# Side-chain replacements in a minibinder against a DUF4178 domain-containing protein

Target, a DUF4178 domain-containing protein: MNPGKVLPGEIVLAERGGWQVVADSETVYVLNLSGTRWDIGWLYGNPCGALVTADENYVVVVGCGVLVADLTCFGEEVAPGETWAQTPAVHLLASPGEHWFFEGVYEGSSPGAVQVVADLGGEHAGVYELVLSTLALVPRWRERW

Starting binder: SYEELKVIKEEGKEVAQKYIDENGLESEDDLDEPMDKFYDIAEKGAKEFEKRTGKSIPLRALVAAIIAALVNILQNR

The predicted pose of the binder on its target:
């Protein structure tokens, strides 16, 4: 395996197959084996976790919000020729303005889903399954008082 | 880093499985514990991890990994 070039000071958040997910402070890049780097956007306060799904179709990055990138679209023409963050292939979900802060992202019940853990001290505290086909956050566990 | 995250995820799975086995949990509905309990479980797990490996593990990250693992394991039963 010959993954894309990680630059000095970047932190690898996840890798699977021929994909790496790296962060340069708040900015997130996806790298492939050919050395191509895609800027998929940024998360306020720096990302704290990422996952490449088992089917290698998606990257999910969490922090103050959730970035979802559809890897099957990488390499297609990007209109308007900007970064992938401004394309339909990348979605920013669960904004920090609505107090969504995440502690981690984990394998879901299937390749089409991931689990995300919302800040255990916050108003959304719990485990959610993010269904990648719909981008729905489905509660799986919430703290009972 | 990726290596740190991987260790946290693996340890979280081990602690979660042990908790399930010790308490006879069978489904997500059996997760009826207050958050303080999960912090206590994680603190104990972190101390045991430190004794075993000589390395520290971030407590908050471990709590999150434990709960995620509990949900994942019980969801698949």
């Amino acid at each position: 395996m010959n993954p894309g070039k990680v630059l000095p000071g970047e932190i690898v958040l996840a890798e699977r197959g021929g994909w790496q997910v790296v962060a340069d402070s708040e900015t997130v890049y996806v790298l492939n084996l050919s050395g191509t780097r895609w800027d998929i956007g940024w998360l306020y306060g720096n990302p704290c976790g990422a996952l490449v799904t088992a089917d290698e179709n998606y990257v999910v990055v969490v922090g103050c919000g959730v970035l979802v990138a559809d890897l099957t679209c990488f390499g297609e023409e990007v209109a308007p020729g900007e970064t992938w963050a401004q394309t339909p292939a990348v979605h920013l979900l669960a904004s920090p303005g609505e107090h969504w802060f995440f502690e981690g992202v984990y394998e879901g019940s299937s390749p089409g889903a991931v689990q995300v853990v919302a800040d255990l001290g916050g108003e959304h505290a719990g485990v959610y399954e993010l269904v990648l086909s719909t981008l729905a956050l489905v509660p799986r566990w919430r703290e009972r008082w | 880093s990726y290596e740190e995250l991987k260790v946290i995820k693996e340890e979280g799975k081990e602690v979660a499985q042990k908790y399930i086995d010790e308490n006879g949990l069978e489904s997500e509905d059996d997760l009826d514990e207050p958050m303080d309990k999960f912090y206590d479980i994680a603190e104990k797990g972190a101390k045991e991890f430190e004794k075993r490996t000589g390395k520290s593990i971030p407590l908050r990250a471990l709590v999150a990994a434990i709960i995620a693992a509990l949900v994942n394991i019980l969801q698949n039963r």

All structures and binding effects described here are computed, and none has been measured.

## Asp32 to tyrosine, Ala65 to methionine

With tyrosine in place of Asp32 and methionine in place of Ala65, the binder underperforms the starting design in predicted binding. Originally, Asp32 in helix 2 forms a salt bridge with target Arg144, and Ala65 in helix 3 rests against target Tyr106. The variant cannot be placed reliably on the target, so its contacts are unknown and either replacement could be responsible. The starting design remains the running best.

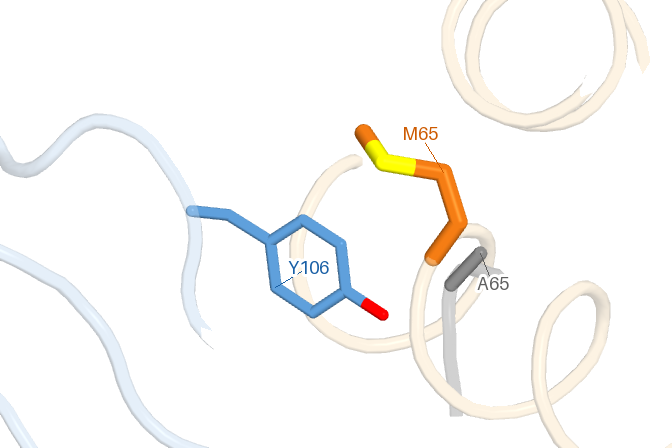
Methionine in place of Ala65 beside target Tyr106, with the old side chain gray, the new one orange and the target blue. Dashes in these pictures mark polar contacts in a single prediction; the discussion ignores those that don't recur across predictions.

## Phe38 to leucine, Ala61 to phenylalanine

Given leucine in place of Phe38 and phenylalanine in place of Ala61, the variant is expected to roughly equal the running best in binding. Binder position 38, in helix 2, gives up its packing against target Trp141. In helix 3, where alanine only grazes target Tyr106, the new ring reaches target Cys48 and Glu103. The effects may cancel, or both may be small. Neither replacement is kept.

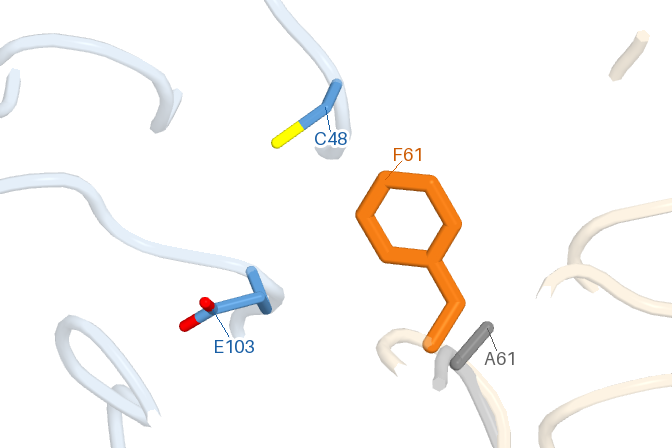
Phenylalanine in place of Ala61, with target Cys48 and Glu103.

## Val63 to arginine, Asn72 to leucine

With arginine in place of Val63 and leucine in place of Asn72, predicted recognition of the target is far better. Both sit in the binder's helix 3. Arginine, whose long stem is nonpolar, retains valine's contact with target Leu120. Asn72 only brushes target Glu107, Gly108 and Gln115, whereas leucine settles against Ser109 and Gln115. Binder Ala68 also gains a backbone hydrogen bond to target Gln115.

Fuller packing by leucine is a plausible cause, but the pairing leaves the credit unassigned. This variant becomes the running best.

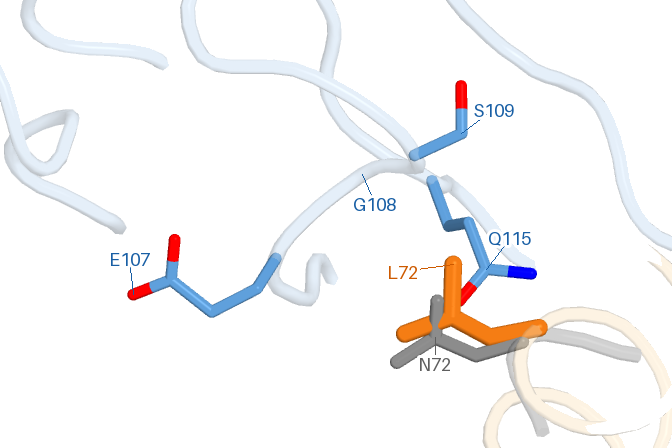
Leucine in place of Asn72, with target Glu107, Gly108, Ser109 and Gln115.

## Phe38 to threonine

Threonine in place of Phe38 in the binder strengthens predicted binding. The phenylalanine ring lies against target Trp141, while threonine makes no lasting target contact, and binder Leu31 and Met35 also lose some contacts. Elsewhere, binder Lys9 and Gln75 gain hydrogen bonds to the target backbone at Ala50 and Arg140, respectively.

Less bulk in helix 2 may let the other helices seat better. Losing the ring need not suffice, since the earlier paired leucine replacement brings no gain. Thr38 is carried forward.

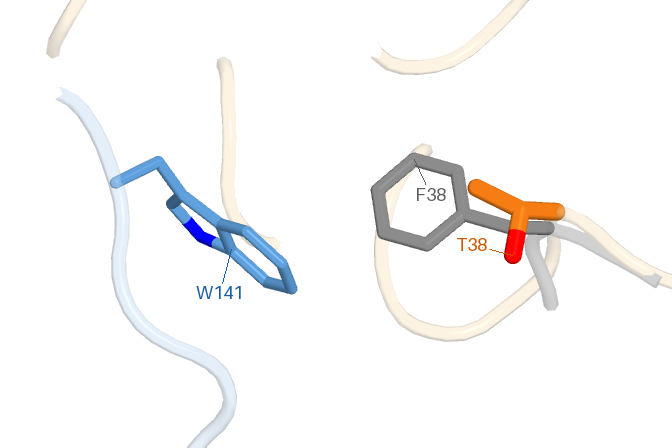
Threonine in place of Phe38, with target Trp141.

## Ser1 to asparagine, Met35 to isoleucine

Asparagine in place of Ser1, together with isoleucine in place of Met35, weakens modelled binding. At the binder's N-terminus, either residue only skims target Ile11 and Val12. In helix 2, isoleucine meets target Trp141 as methionine does. A branched side chain may adapt less well to that ring, but the contacts do not clearly explain the loss. Both replacements are dropped.

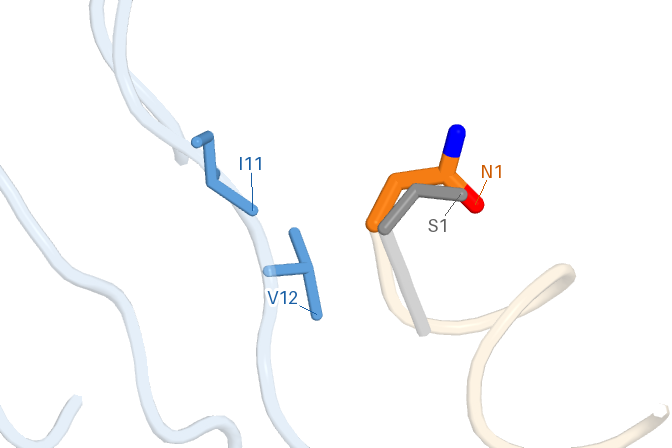
Asparagine in place of Ser1, with target Ile11 and Val12.

## Ala65 to isoleucine, Leu72 to phenylalanine

Compared with the running best, isoleucine in place of Ala65 and phenylalanine in place of Leu72 produce far looser predicted binding. Beforehand, the alanine meets target Tyr106 and the leucine meets target Gly108, Ser109 and Gln115. Afterward, no dependable bound arrangement emerges. Both replacements enlarge the contact face of helix 3, suggesting crowding at one or both sites. Neither is kept.

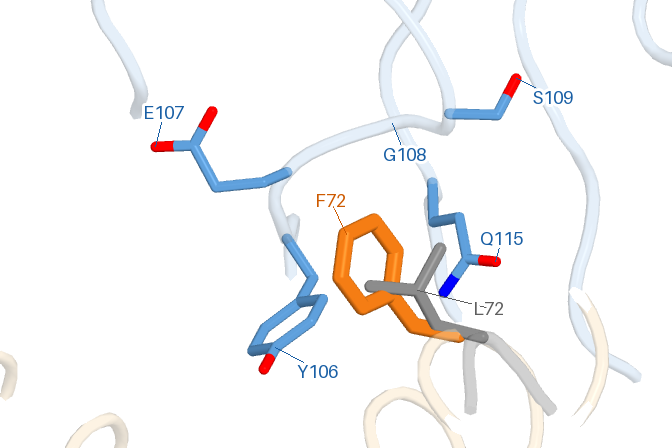
Phenylalanine in place of Leu72, with target Tyr106 through Ser109 and Gln115.

## Lys9 to asparagine

The variant with asparagine in place of Lys9 parallels the running best in computed binding. From helix 1, lysine lies along target Tyr106 and hydrogen-bonds to the target backbone at Ala50 and Val105. The shorter asparagine scarcely reaches Tyr106. New contacts from binder Leu31 and Asp32 to target Trp141 may compensate, or the lysine may simply contribute little. Lys9 stays.

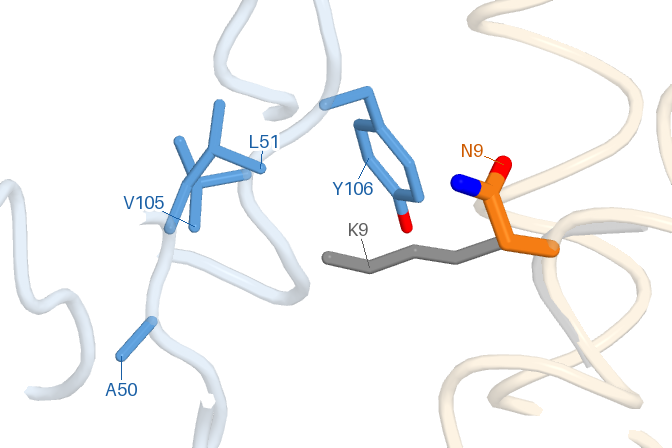
Asparagine in place of Lys9, with target Ala50, Leu51, Val105 and Tyr106.

## Tyr2 to phenylalanine

Given phenylalanine in place of Tyr2, the variant is expected to bind about as well as the running best. Either ring in helix 1 covers target Val12 through Glu15, and the backbone-to-backbone hydrogen bond with Val12 persists. The hydroxyl therefore appears dispensable, but with no gain from removing it, Tyr2 stays.

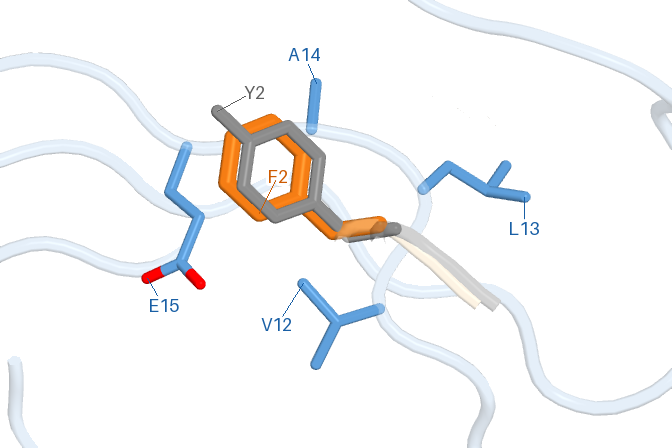
Phenylalanine in place of Tyr2, with target Val12 through Glu15.

## Asp32 to glutamate, Gln75 to asparagine

With glutamate in place of Asp32 and asparagine in place of Gln75, predicted recognition is essentially intact. Glutamate preserves the negative charge and the salt bridge to target Arg144. Near the end of helix 3, the shorter amide loses glutamine's packing on target Arg140 and its hydrogen bond to that residue's backbone. Those contacts seem expendable in this pairing. The running best is unchanged.

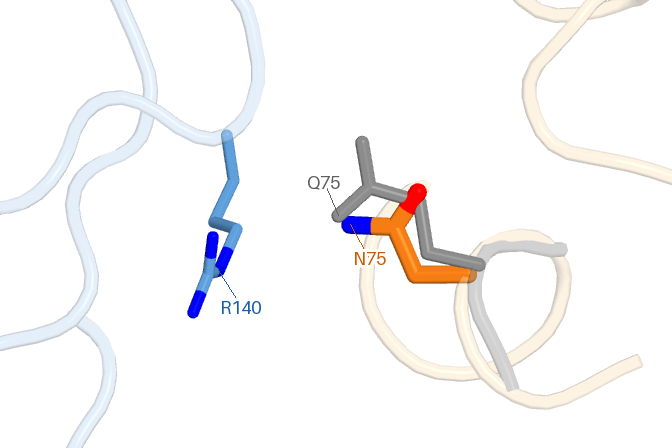
Asparagine in place of Gln75, with target Arg140.

## Arg60 to glutamate

Glutamate in place of Arg60 in the binder greatly weakens predicted binding. From helix 3, arginine lies against target Glu103 and forms salt bridges with it and with target Asp119. Glutamate forfeits these and sets a negative charge near Glu103. This acidic patch appears to need a positive partner, although a charge reversal cannot separate lost attraction from added repulsion. Arg60 is retained.

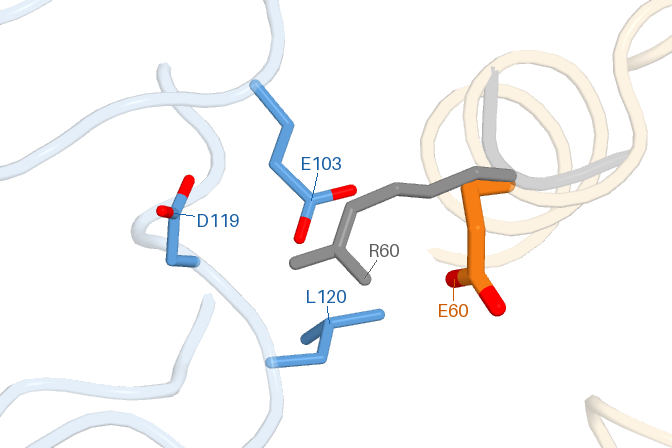
Glutamate in place of Arg60, with target Glu103, Asp119 and Leu120.

## Leu72 to threonine, Gln75 to asparagine

Threonine in place of Leu72, with asparagine in place of Gln75, weakens computed binding. Threonine trades leucine's packing against target Gly108, Ser109 and Gln115 for a hydrogen bond to Gln115, while asparagine again falls almost out of reach of target Arg140. Because Asn75 is tolerated in the earlier pairing, suspicion falls on binder position 72. Neither replacement is adopted.

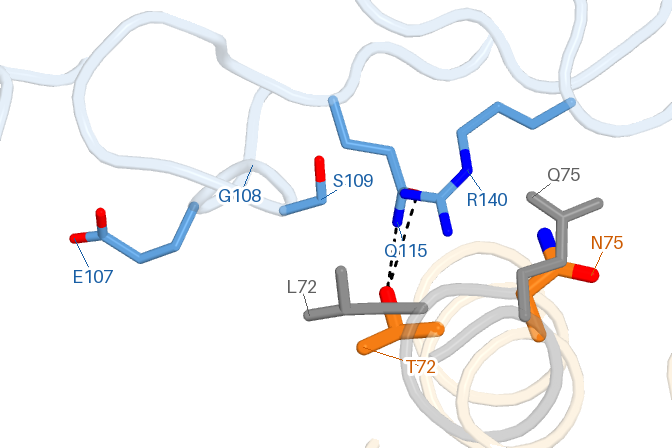
Threonine in place of Leu72 and asparagine in place of Gln75, with target Glu107 through Ser109, Gln115 and Arg140.

## Asp32 to tyrosine, Val71 to phenylalanine

Relative to the running best, tyrosine in place of Asp32 and phenylalanine in place of Val71 produce far looser modelled binding. Tyrosine abandons the salt bridge to target Arg144 and finds no stable partner. In helix 3, phenylalanine extends valine's contact with target Val127 to Arg140 and Trp141, but neighboring binder Leu72 comes away from target Ser109 and Gln115. The lost charge pair, the disturbed leucine or both may outweigh the ring's added packing. The variant is discarded.

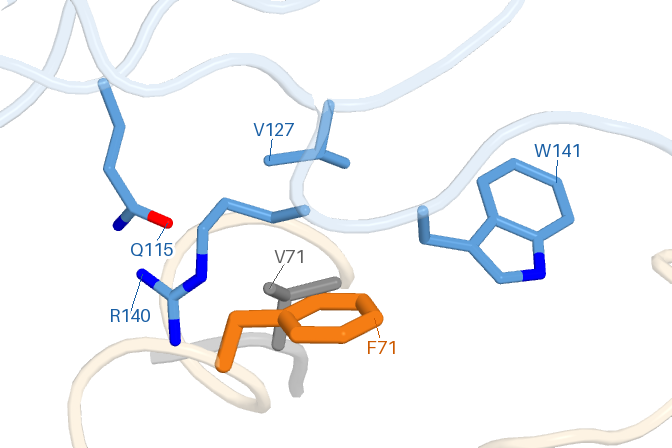
Phenylalanine in place of Val71, with target Gln115, Val127, Arg140 and Trp141.

## Ala68 to glycine

With glycine in place of Ala68, the variant underperforms the running best in predicted binding by a wide margin. The backbone hydrogen bond to target Gln115 survives, but the methyl group against target Tyr106 is gone, and binder Leu72 also loses its packing on Gln115. Glycine probably leaves a gap in a close fit, and its flexibility may destabilize helix 3. Ala68 stays.

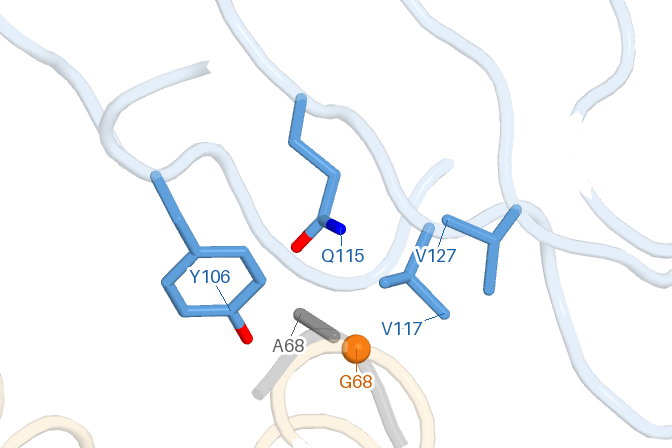
Glycine in place of Ala68, with target Tyr106, Gln115, Val117 and Val127.

## Leu5 to aspartate, Glu11 to tyrosine

Given aspartate in place of Leu5 and tyrosine in place of Glu11, the variant is expected to roughly match the running best in binding. Leucine's packing against target Leu13 dwindles to a glancing contact with Leu13 and Cys48, while binder position 11 has no regular partner in either form. This part of helix 1 seems permissive. Neither replacement is carried forward.

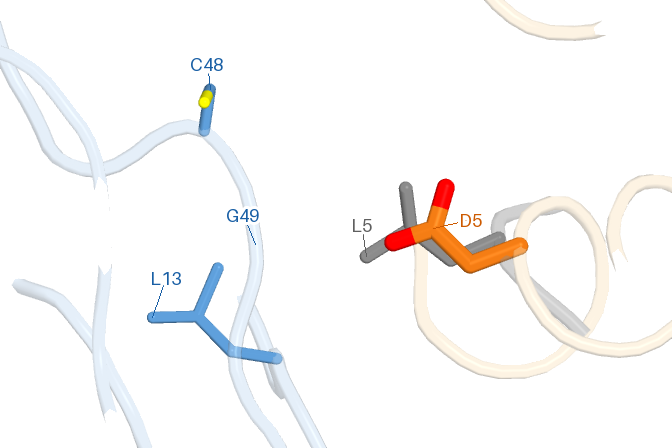
Aspartate in place of Leu5, with target Leu13, Cys48 and Gly49.

## Leu5 to tryptophan, Ala65 to glutamate

With tryptophan in place of Leu5 and glutamate in place of Ala65, predicted recognition is far poorer. The original residues meet target Leu13 and Tyr106, respectively, but the variant has no trustworthy placement and is dropped. Methionine, isoleucine and glutamate at binder position 65 all accompany this loss of a defined complex. That suggests little room beside target Tyr106, though each comes with a second replacement.

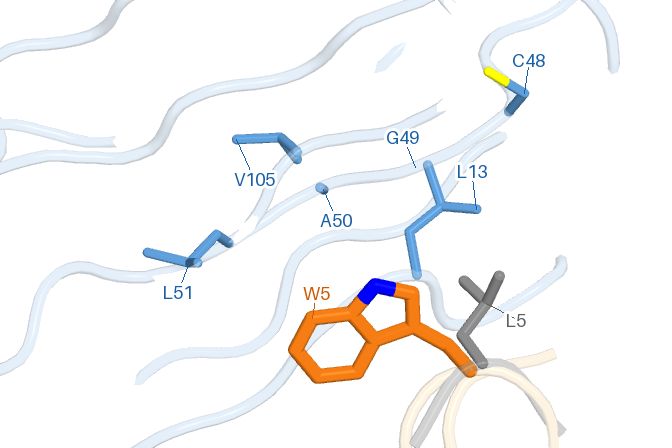
Tryptophan in place of Leu5, overlaid on the earlier design's pose, with target Leu13, Cys48 through Leu51 and Val105.

## Tyr2 to isoleucine, Pro58 to threonine

Isoleucine in place of Tyr2 and threonine in place of Pro58 in the binder leave predicted binding about as it is. Isoleucine still contacts target Val12, Ala14 and Glu15, but loses Leu13 and the backbone hydrogen bond to Val12. A new salt bridge from binder Lys6 to target Glu15 may offset this. Position 58, in a binder loop, has no persistent target contact either way. The running best stands.

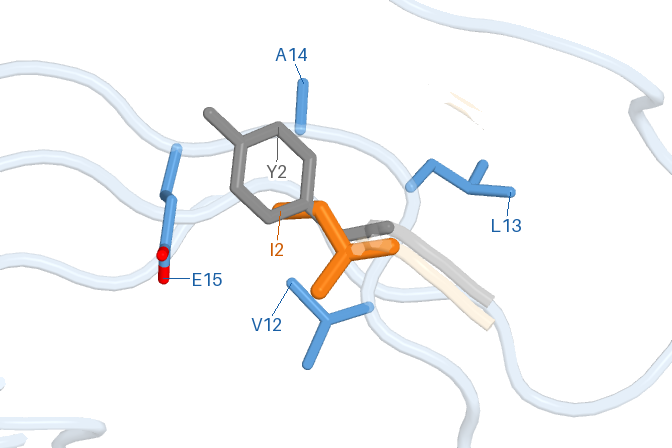
Isoleucine in place of Tyr2, with target Val12 through Glu15.

## Leu72 to threonine

Threonine in place of Leu72, on its own, weakens modelled binding. Packing against target Gly108, Ser109 and Gln115 again gives way to a hydrogen bond with Gln115. The loss thus occurs without any change at binder Gln75, and the polar bond seems a poor exchange for leucine's broader nonpolar surface. Leu72 is retained.

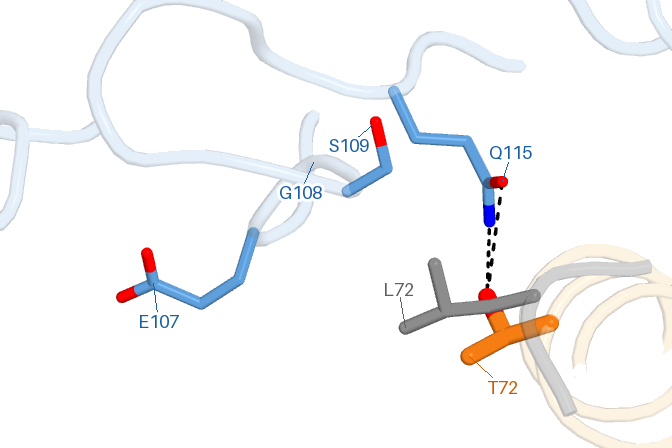
Threonine in place of Leu72, with target Glu107 through Ser109 and Gln115.

## Leu72 to serine

Compared with the running best, serine in place of Leu72 produces looser predicted binding. Where leucine spans the target's loop at Gly108 and Ser109 and its strand at Gln115, serine only grazes Gln115. As with threonine, a small polar side chain apparently leaves this surface underfilled. Leu72 again stays.

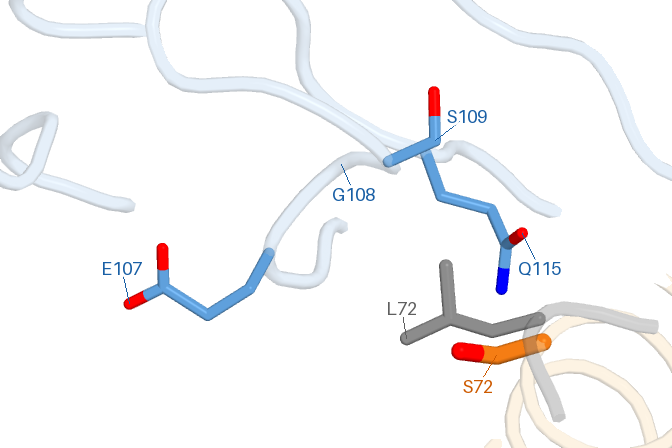
Serine in place of Leu72, with target Glu107 through Ser109 and Gln115.

## Ile67 to alanine

The variant with alanine in place of Ile67 outperforms the running best in predicted binding. From helix 3, isoleucine presses against target Leu120, whereas alanine only lightly meets Leu120 and Val127. Meanwhile, binder Leu31 gains packing against target Trp141, binder Asp32 hydrogen-bonds to that tryptophan, and binder Ala65 gains a backbone hydrogen bond to target Tyr106. Trimming the side chain may allow a better overall fit, although these same contacts also appear in variants that do not improve. Ala67 is kept.

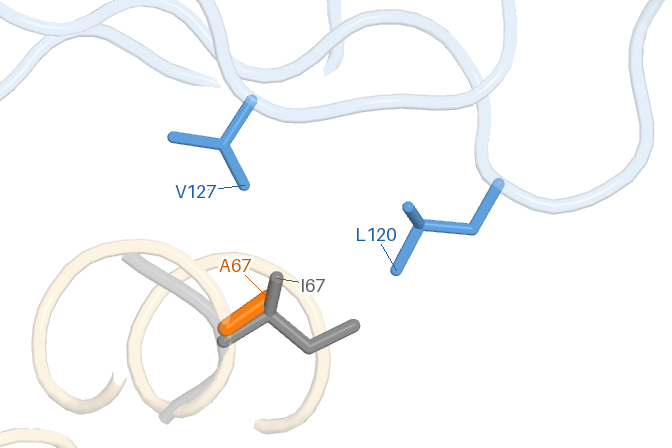
Alanine in place of Ile67, with target Leu120 and Val127.

## The resulting design

The overall best design carries threonine in place of Phe38, arginine in place of Val63, alanine in place of Ile67 and leucine in place of Asn72. It is predicted to bind far better than the starting design, and its interface is modelled with confidence.

Final binder: SYEELKVIKEEGKEVAQKYIDENGLESEDDLDEPMDKTYDIAEKGAKEFEKRTGKSIPLRALRAAIAAALVLILQNR

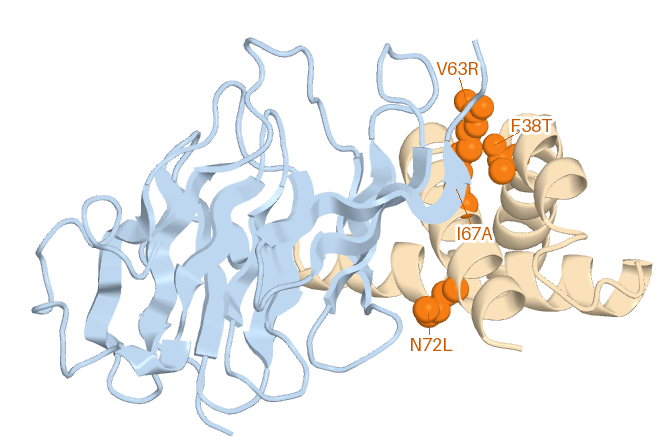
The final complex, with the target pale blue, the binder pale orange and the side chains that differ from the start as orange spheres.

## What this target wants from a binder

The predictions favor a closely fitted helix 3 as the center of the interface. Binder Arg60 supplies positive charge to target Glu103 and Asp119. Binder Ala65 and Ala68 offer small nonpolar side chains to target Tyr106, with direct evidence only for position 68. Binder Val71 meets target Val127, and binder Leu72 covers target Ser109 and Gln115 better than small polar residues do. Binder Arg63, against target Leu120, belongs to a favorable pair, but its own contribution is unknown.

They also favor reduced bulk at binder positions 38 and 67, even at the cost of direct contacts. In helix 2, Leu31 and Met35 meet target Trp141, and either acidic residue at position 32 can pair with target Arg144. Helix 1 is more forgiving, tolerating several replacements at positions 2, 5 and 9.

The predictions disfavor a negative charge at binder position 60, glycine at 68, and threonine or serine at 72. On the weaker evidence of paired replacements, they also argue against larger residues at 65, isoleucine at 35, and aromatic rings at 32, 71 or 72.